Interviewer: The target is a RING-type domain-containing protein from Dreissena polymorpha.

Target sequence: MKIQGTDEDSDQISQNCFHGDPITENQRLKSLLLCMRCKSKEANVLFLPCAHHRMCTECARGIEKCPVCQQTIQTSVQTFLT

Starting nanobody, numbered sequentially along the chain: QVQLQESGGGLVQAGGSLRLSCAASRSLSSGAVWNWYRQPPGMQRELVATIDDNIPIYYADSVKGRFTISRDRARNTVYLQMNSLKPEDTGVYYCNAIVIYRGYGYAEQYWGQGTQVTVSS

The predicted pose of the binder on its target:
């Protein structure tokens, strides 16, 4: 299952560009790596059973329902870079 | 691309034991999160147990003290030892593995096809 979080922001400066702006695409990809709440720390908490992975440890503290899907969180797993 | 195969289900009398196995078709990363779910007749699938690496981190209240999740990394297999079985434990048991790609911002899930466990009184 993939989480699709792409927003279309078509504010392009050059009308002759046939490819997406690499800087904007890089920034969009990096935002998917960040906590959806604080947007500054990396997402490193996996919620179960829903399997959403969009929050950092600090923002996930004490929440009872997944902010993505509203399913009750039965447990969470802190993930590590590998 | 990765296939999970459960085995070990069957019919057992209340009070009995079963050990479920979930074999992966190839090695997953050491950081994979492994789960057992079950679906009782006419009910929604529920999370039963979770193991992170080799450390069990979650058991549903209904199974604590009776079920044990464990991992054999050499055999790419995760187990669910089920003791003191009750008729309420009847259902289809599914193995699930989650691989986190933090550098890519998503997780992949792999599911087995399920194995039936029936506990008669």

Designer: All structures and changes in binding here are computed predictions, not laboratory measurements.

Interviewer: What happens with I100L/Y104S/G105L, all in the binder's CDR3?

Designer: That candidate is predicted to bind about as well as the starting sequence, which remains the parent. Leucine at 100 covers the same target residues as isoleucine: L46, H53 and T79. Position 104 still only grazes the target's L33. The new L105 rests against the target's L32, while the binder's R102 loses touch with H53.

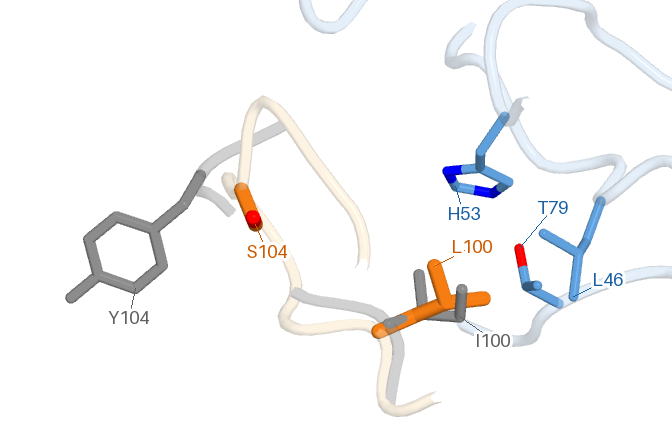
I100L and Y104S near target L46, H53 and T79, with the old binder overlaid on the new pose, old side chains gray, new ones orange and target residues blue. Throughout, dashed lines are the polar contacts of just the one model drawn; some don't hold up in repeat predictions, and the text doesn't count them.

Interviewer: What about D52Y in CDR2?

Designer: It is predicted to bind far better and becomes the parent sequence. Aspartate contacts only the target's V77. Tyrosine keeps that contact, extends over T79 and F80, and hydrogen-bonds to the F80 backbone. A ring with a polar tip probably suits this largely nonpolar patch better than a short, charged side chain.

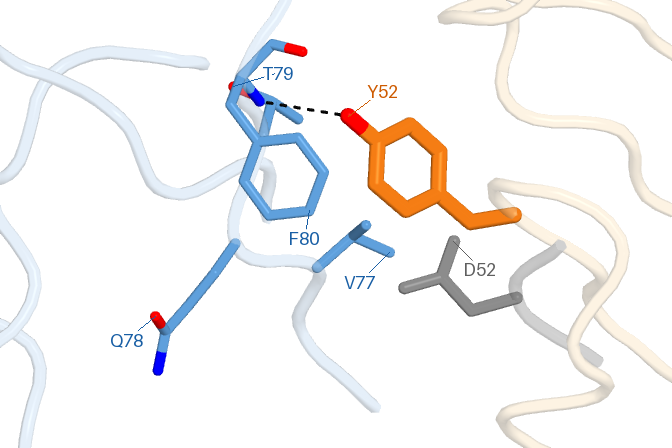
D52Y with target V77, Q78, T79 and F80.

Interviewer: How does I57F, also in CDR2, fare?

Designer: The prediction is worse binding than the parent sequence. Both side chains lie against the target's V77, so the larger ring finds no new partner. The contacts alone don't explain the loss.

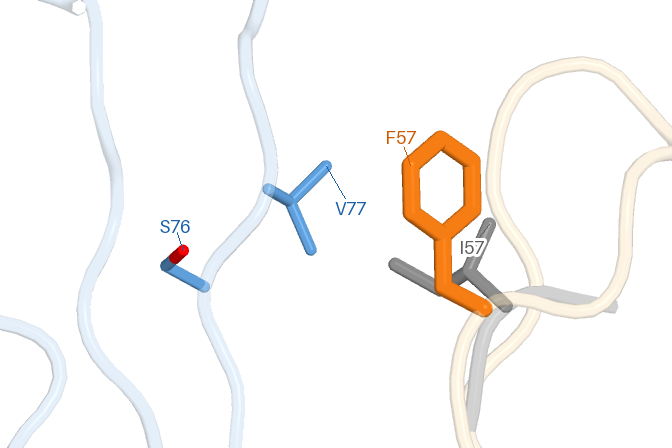
I57F beside target S76 and V77.

Interviewer: And N35D/Y58F/R102I, with a swap in each CDR?

Designer: This one is predicted to bind far worse, and it docks differently. Position 35 trades a faint contact with the target's L48 for a hydrogen bond to H53. Position 58 leaves the target's Q74 and T75 for H52 and V68. Arginine 102 has a salt bridge to the target's E42 and a hydrogen bond to the T79 backbone; isoleucine can offer neither and just brushes L48. This candidate can't separate the swaps' effects.

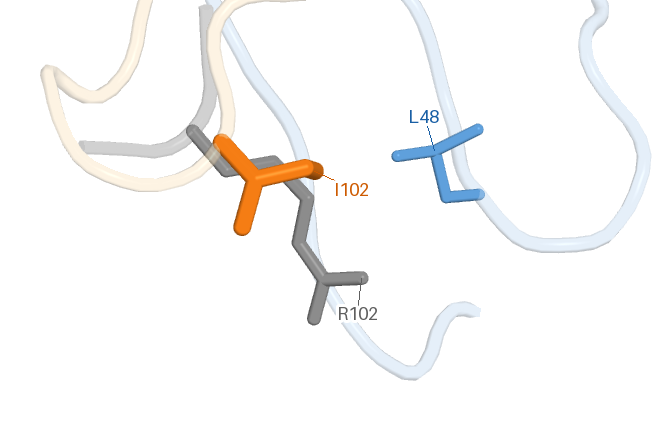
R102I near target L48, with the old binder overlaid on the new pose.

Interviewer: What does Y58F do alone?

Designer: Predicted binding is essentially unchanged, and the parent sequence stays. Phenylalanine sits against the target's Q74 and T75 just as tyrosine does. The hydroxyl looks dispensable, and this swap alone doesn't account for the previous loss.

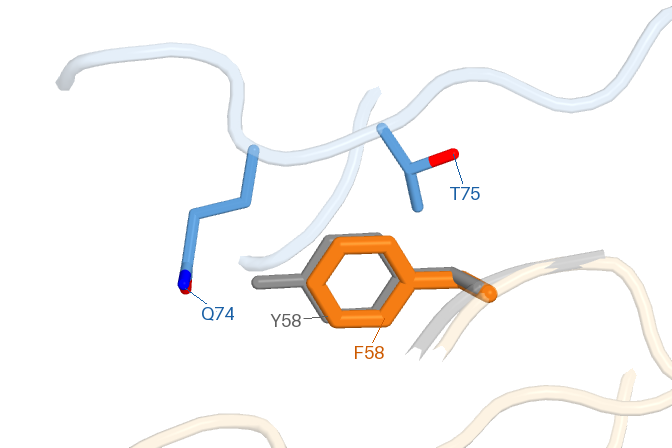
Y58F against target Q74 and T75.

Interviewer: What about I98F in CDR3?

Designer: It is predicted to bind far worse. The ring keeps isoleucine's contact with the target's L46 and adds H53, but the pose shifts. The binder's N35 now meets the target's L48, and framework Y37 hydrogen-bonds to the target's P49 backbone, while framework L47 comes away from Q74. Despite the added contacts, the ring may be too bulky for the original fit.

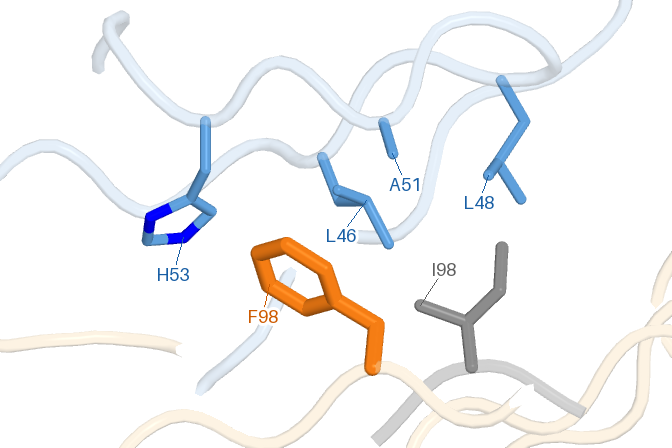
I98F among target L46, L48, A51 and H53.

Interviewer: And I98G, which removes that side chain?

Designer: Again, far worse binding is predicted. Glycine has no lasting contact with the target, and as the pose shifts, the binder's V33 loses the target's L46 and V77, and framework L47 loses Q74. The binder's R102 and Y106 pick up the target's L33 and A51, respectively, apparently without compensating. Isoleucine seems to be a well-sized support for its neighbors.

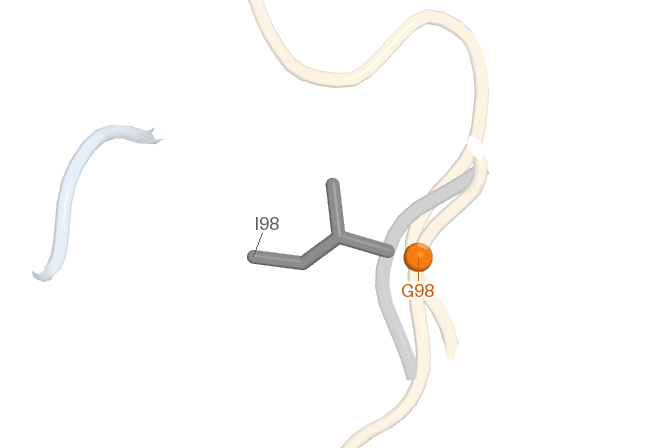
I98G, with the old binder overlaid on the new pose and no target residue close enough to draw.

Interviewer: What comes of Y106D in CDR3?

Designer: It is predicted to bind much like the parent sequence, which is kept. The tyrosine has no stable partner, and aspartate only skims the target's H52 in a shifted pose. There seems to be little to lose here.

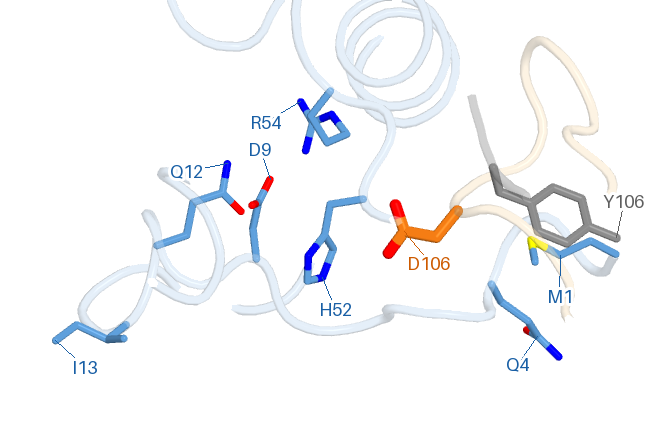
Y106D with surrounding target residues, including H52 and R54.

Interviewer: How about I100W?

Designer: That is predicted to bind worse. In the parent sequence, isoleucine nestles among the target's L46, H53, T79 and L81. Tryptophan leans on H53 and hydrogen-bonds to it, but gives up the rest as the pose shifts. The broad, rigid ring probably fits poorly where a branched aliphatic chain sits comfortably.

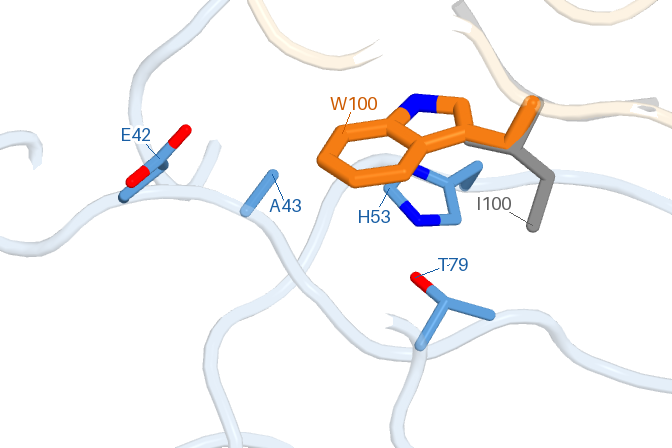
I100W near target E42, A43, H53 and T79, with the old binder overlaid on the new pose.

Interviewer: And Q109V, toward the end of CDR3?

Designer: The candidate is predicted to bind worse. Glutamine lightly touches the target's A51. Valine lies against H53, T79 and L81, and its backbone hydrogen-bonds to F80 and T82. That sounds like a richer set of contacts, but it belongs to a different pose, so it isn't simply added to the parent's interface. The local contacts don't explain the drop.

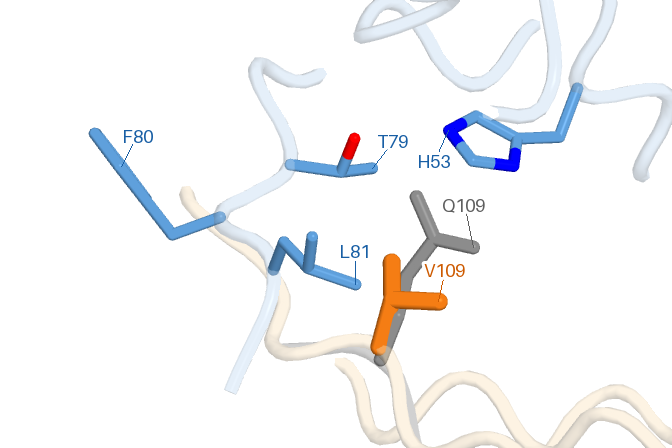
Q109V with target H53, T79, F80 and L81, and the old binder overlaid on the new pose.

Interviewer: What about Y52F/R102T/G105E?

Designer: Together they are predicted to bind worse, with the binder seated differently. Without the hydroxyl, F52 can't hydrogen-bond to the target's F80 backbone, and it moves from the V77, T79 and F80 patch to A51. T102 loses arginine's bonds and finds no steady partner. Position 105 goes from grazing the target's L32 and L33 to grazing V77. Either loss of polar bonds could matter, but neither is isolated.

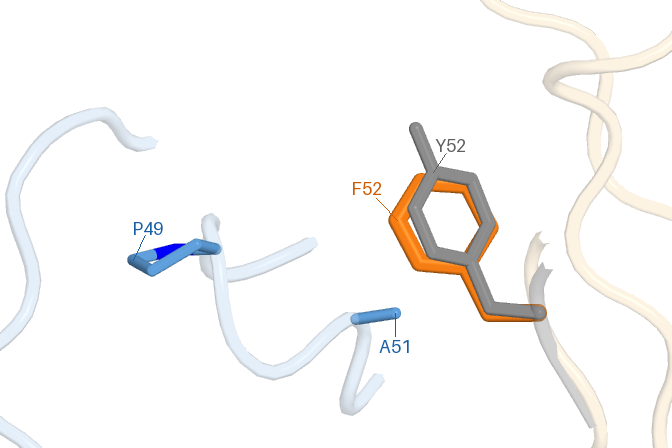
Y52F near target P49 and A51, with the old binder overlaid on the new pose.

Interviewer: How does T50K/R102I/Y106K do?

Designer: It is predicted to bind far worse and takes another pose. In CDR2, threonine 50 rests on the target's L48, whereas lysine goes to A51 and hydrogen-bonds to its backbone. I102 forfeits arginine's bonds for a slight touch on L48, and K106 reaches the target's F80. A long, charged chain may be ill suited to threonine's place, though the swaps' effects are entangled.

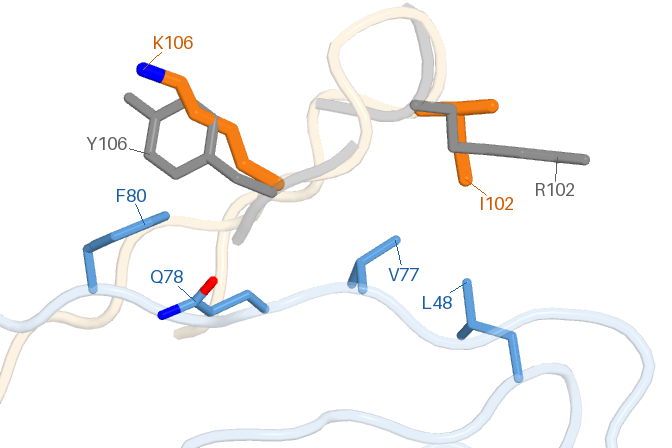
R102I and Y106K with target L48, V77, Q78 and F80, and the old binder overlaid on the new pose.

Interviewer: And I100Y?

Designer: Worse binding is predicted. The binder docks differently, with tyrosine on the target's L48 and V77, away from isoleucine's site around L46 and H53. Taken with tryptophan, this suggests that large aromatics don't suit position 100, while leucine, in its combination, keeps the contacts.

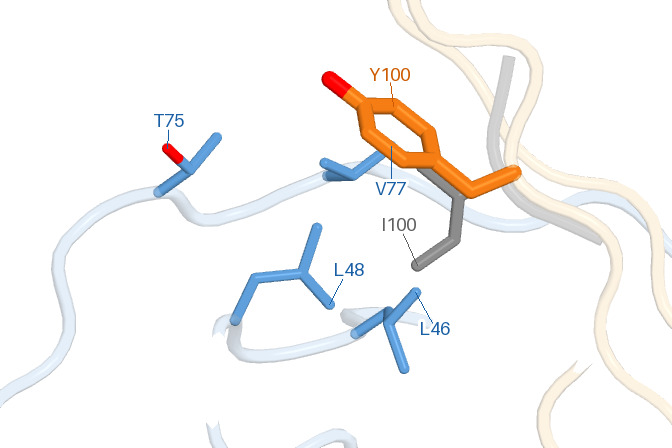
I100Y with target L46, L48, T75 and V77, and the old binder overlaid on the new pose.

Interviewer: What happens with I98Q/G105A/A107L?

Designer: This combination is predicted to bind worse. Q98 still contacts the target's L46, A105 sits more firmly on L32 and L33 than glycine does, and L107 skims L46 and H53 as well as alanine's partner, A51. Putting a polar amide against the target's leucine is a plausible cost, but that swap isn't tested alone.

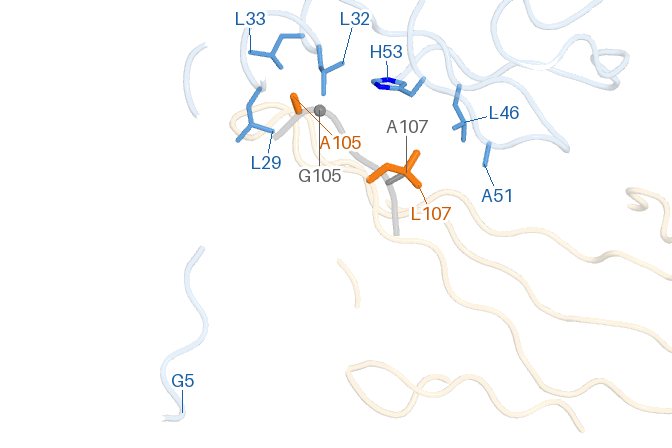
G105A and A107L with nearby target residues, including L32, L33, L46, A51 and H53.

Interviewer: What about T50N?

Designer: It is predicted to bind worse. Asparagine leaves the target's L48 and hydrogen-bonds to the A51 backbone in a different pose, much as lysine does. Threonine's compact shape and methyl group may be what suits the leucine.

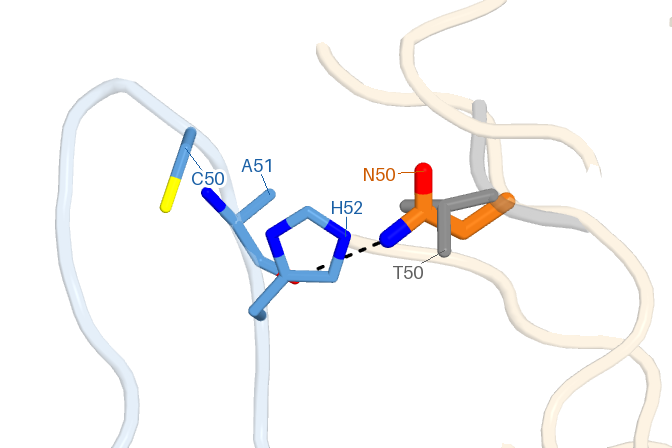
T50N near target C50, A51 and H52, with the old binder overlaid on the new pose.

Interviewer: And N35W/Y104Q/Y106G?

Designer: That candidate is predicted to bind far worse, and no reliable pose emerges. In the parent sequence, N35 just reaches the target's L48, Y104 brushes the helical L29, L32 and L33, and Y106 has no steady partner. Tryptophan might crowd the interface, or glycine might loosen CDR3, but these are guesses.

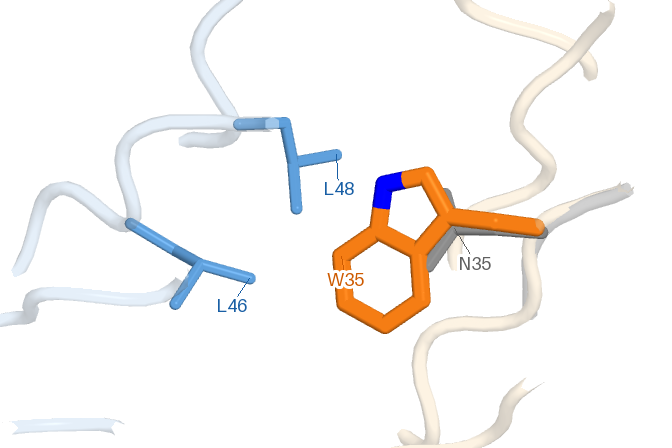
N35W near target L46 and L48, with the variant overlaid on the parent's pose.

Interviewer: How does R102K fare?

Designer: Far worse binding is predicted, even though the positive charge remains. The pose changes, and lysine holds neither the target's E42 nor the T79 backbone, nor anything else consistently. Arginine's longer reach and broad hydrogen-bonding group probably matter in this parent. That also fits the losses in candidates carrying isoleucine or threonine here.

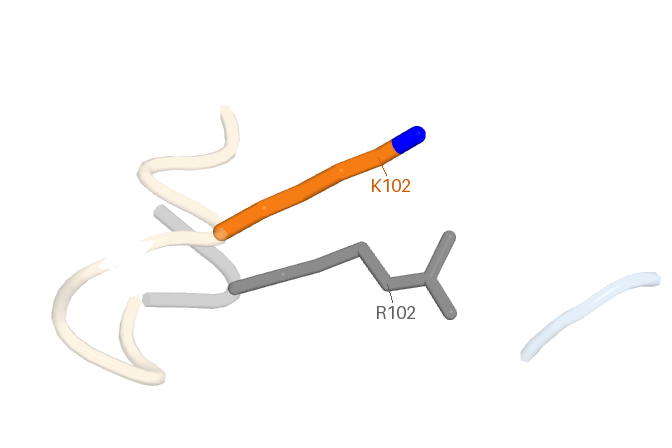
R102K, with the old binder overlaid on the new pose and no target residue close enough to draw.

Interviewer: What about G31N/G103Y/A107P?

Designer: It is predicted to bind better and becomes the parent sequence, keeping Y52. In CDR1, glycine 31 only grazes the target's L81, whereas asparagine hydrogen-bonds to the F80 backbone. Y103 lightly touches the target's K30 as well as L33, and position 107 trades a faint contact with A51 for proline resting on H53. The pose shifts, and the binder's Y104 settles against the target's L29. The hydrogen bond, the added packing or a stiffer loop could each help, so the credit stays with the set.

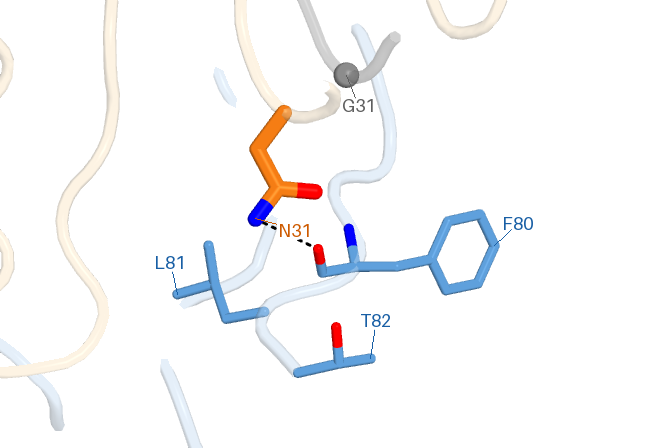
G31N beside target F80, L81 and T82.

Interviewer: And N54D in CDR2?

Designer: Predicted binding is about the same, so the parent sequence stands. Neither residue keeps contact with the target, which probably leaves the added charge little to affect.

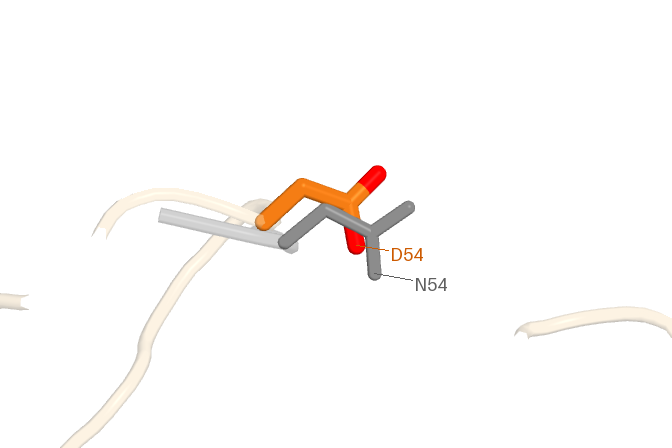
N54D, with no target residue close enough to draw.

Interviewer: Which design comes out best overall?

Designer: The one carrying G31N/D52Y/G103Y/A107P. It is predicted to bind far better than the starting nanobody, with a confidently modelled interface.

Final sequence: QVQLQESGGGLVQAGGSLRLSCAASRSLSSNAVWNWYRQPPGMQRELVATIYDNIPIYYADSVKGRFTISRDRARNTVYLQMNSLKPEDTGVYYCNAIVIYRYYGYPEQYWGQGTQVTVSS

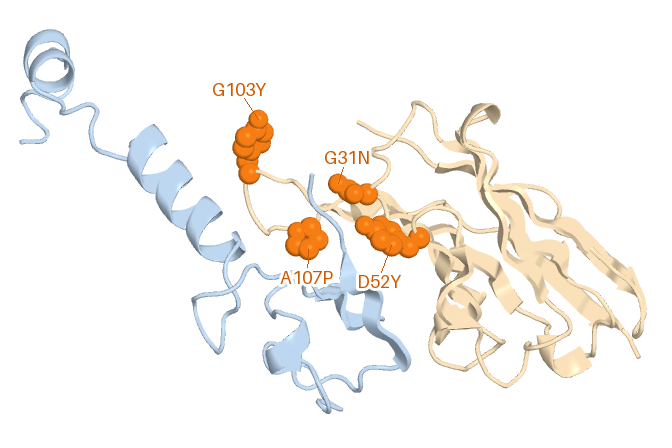
The final complex, with the target pale blue, the binder pale orange and side chains that differ from the start shown as orange spheres.

Interviewer: What does this target want from a binder?

Designer: The predictions favor close-fitting, largely nonpolar cover for the target's strand residues L46, L48, V77 and T79. The binder supplies it through aliphatic V33, I98 and I100, compact T50, and Y52. That tyrosine gives the clearest single gain, and both it and N31 hydrogen-bond to the target's F80 backbone.

Around this core, either tyrosine or phenylalanine at binder position 58 serves for the target's Q74 and T75. The binder's Y37 meets P49, Y104 meets L29, P107 meets H53, and Q109 meets A51. Arginine is favored at 102, though in the final design it rests against the target's T82, so its earlier salt bridge may not be its whole role.

The predictions disfavor large rings at binder positions 57, 98 and 100, glycine at 98, asparagine at 50, lysine at 102 and valine at 109. They also warn against counting on a new contact that comes at the expense of the established fit.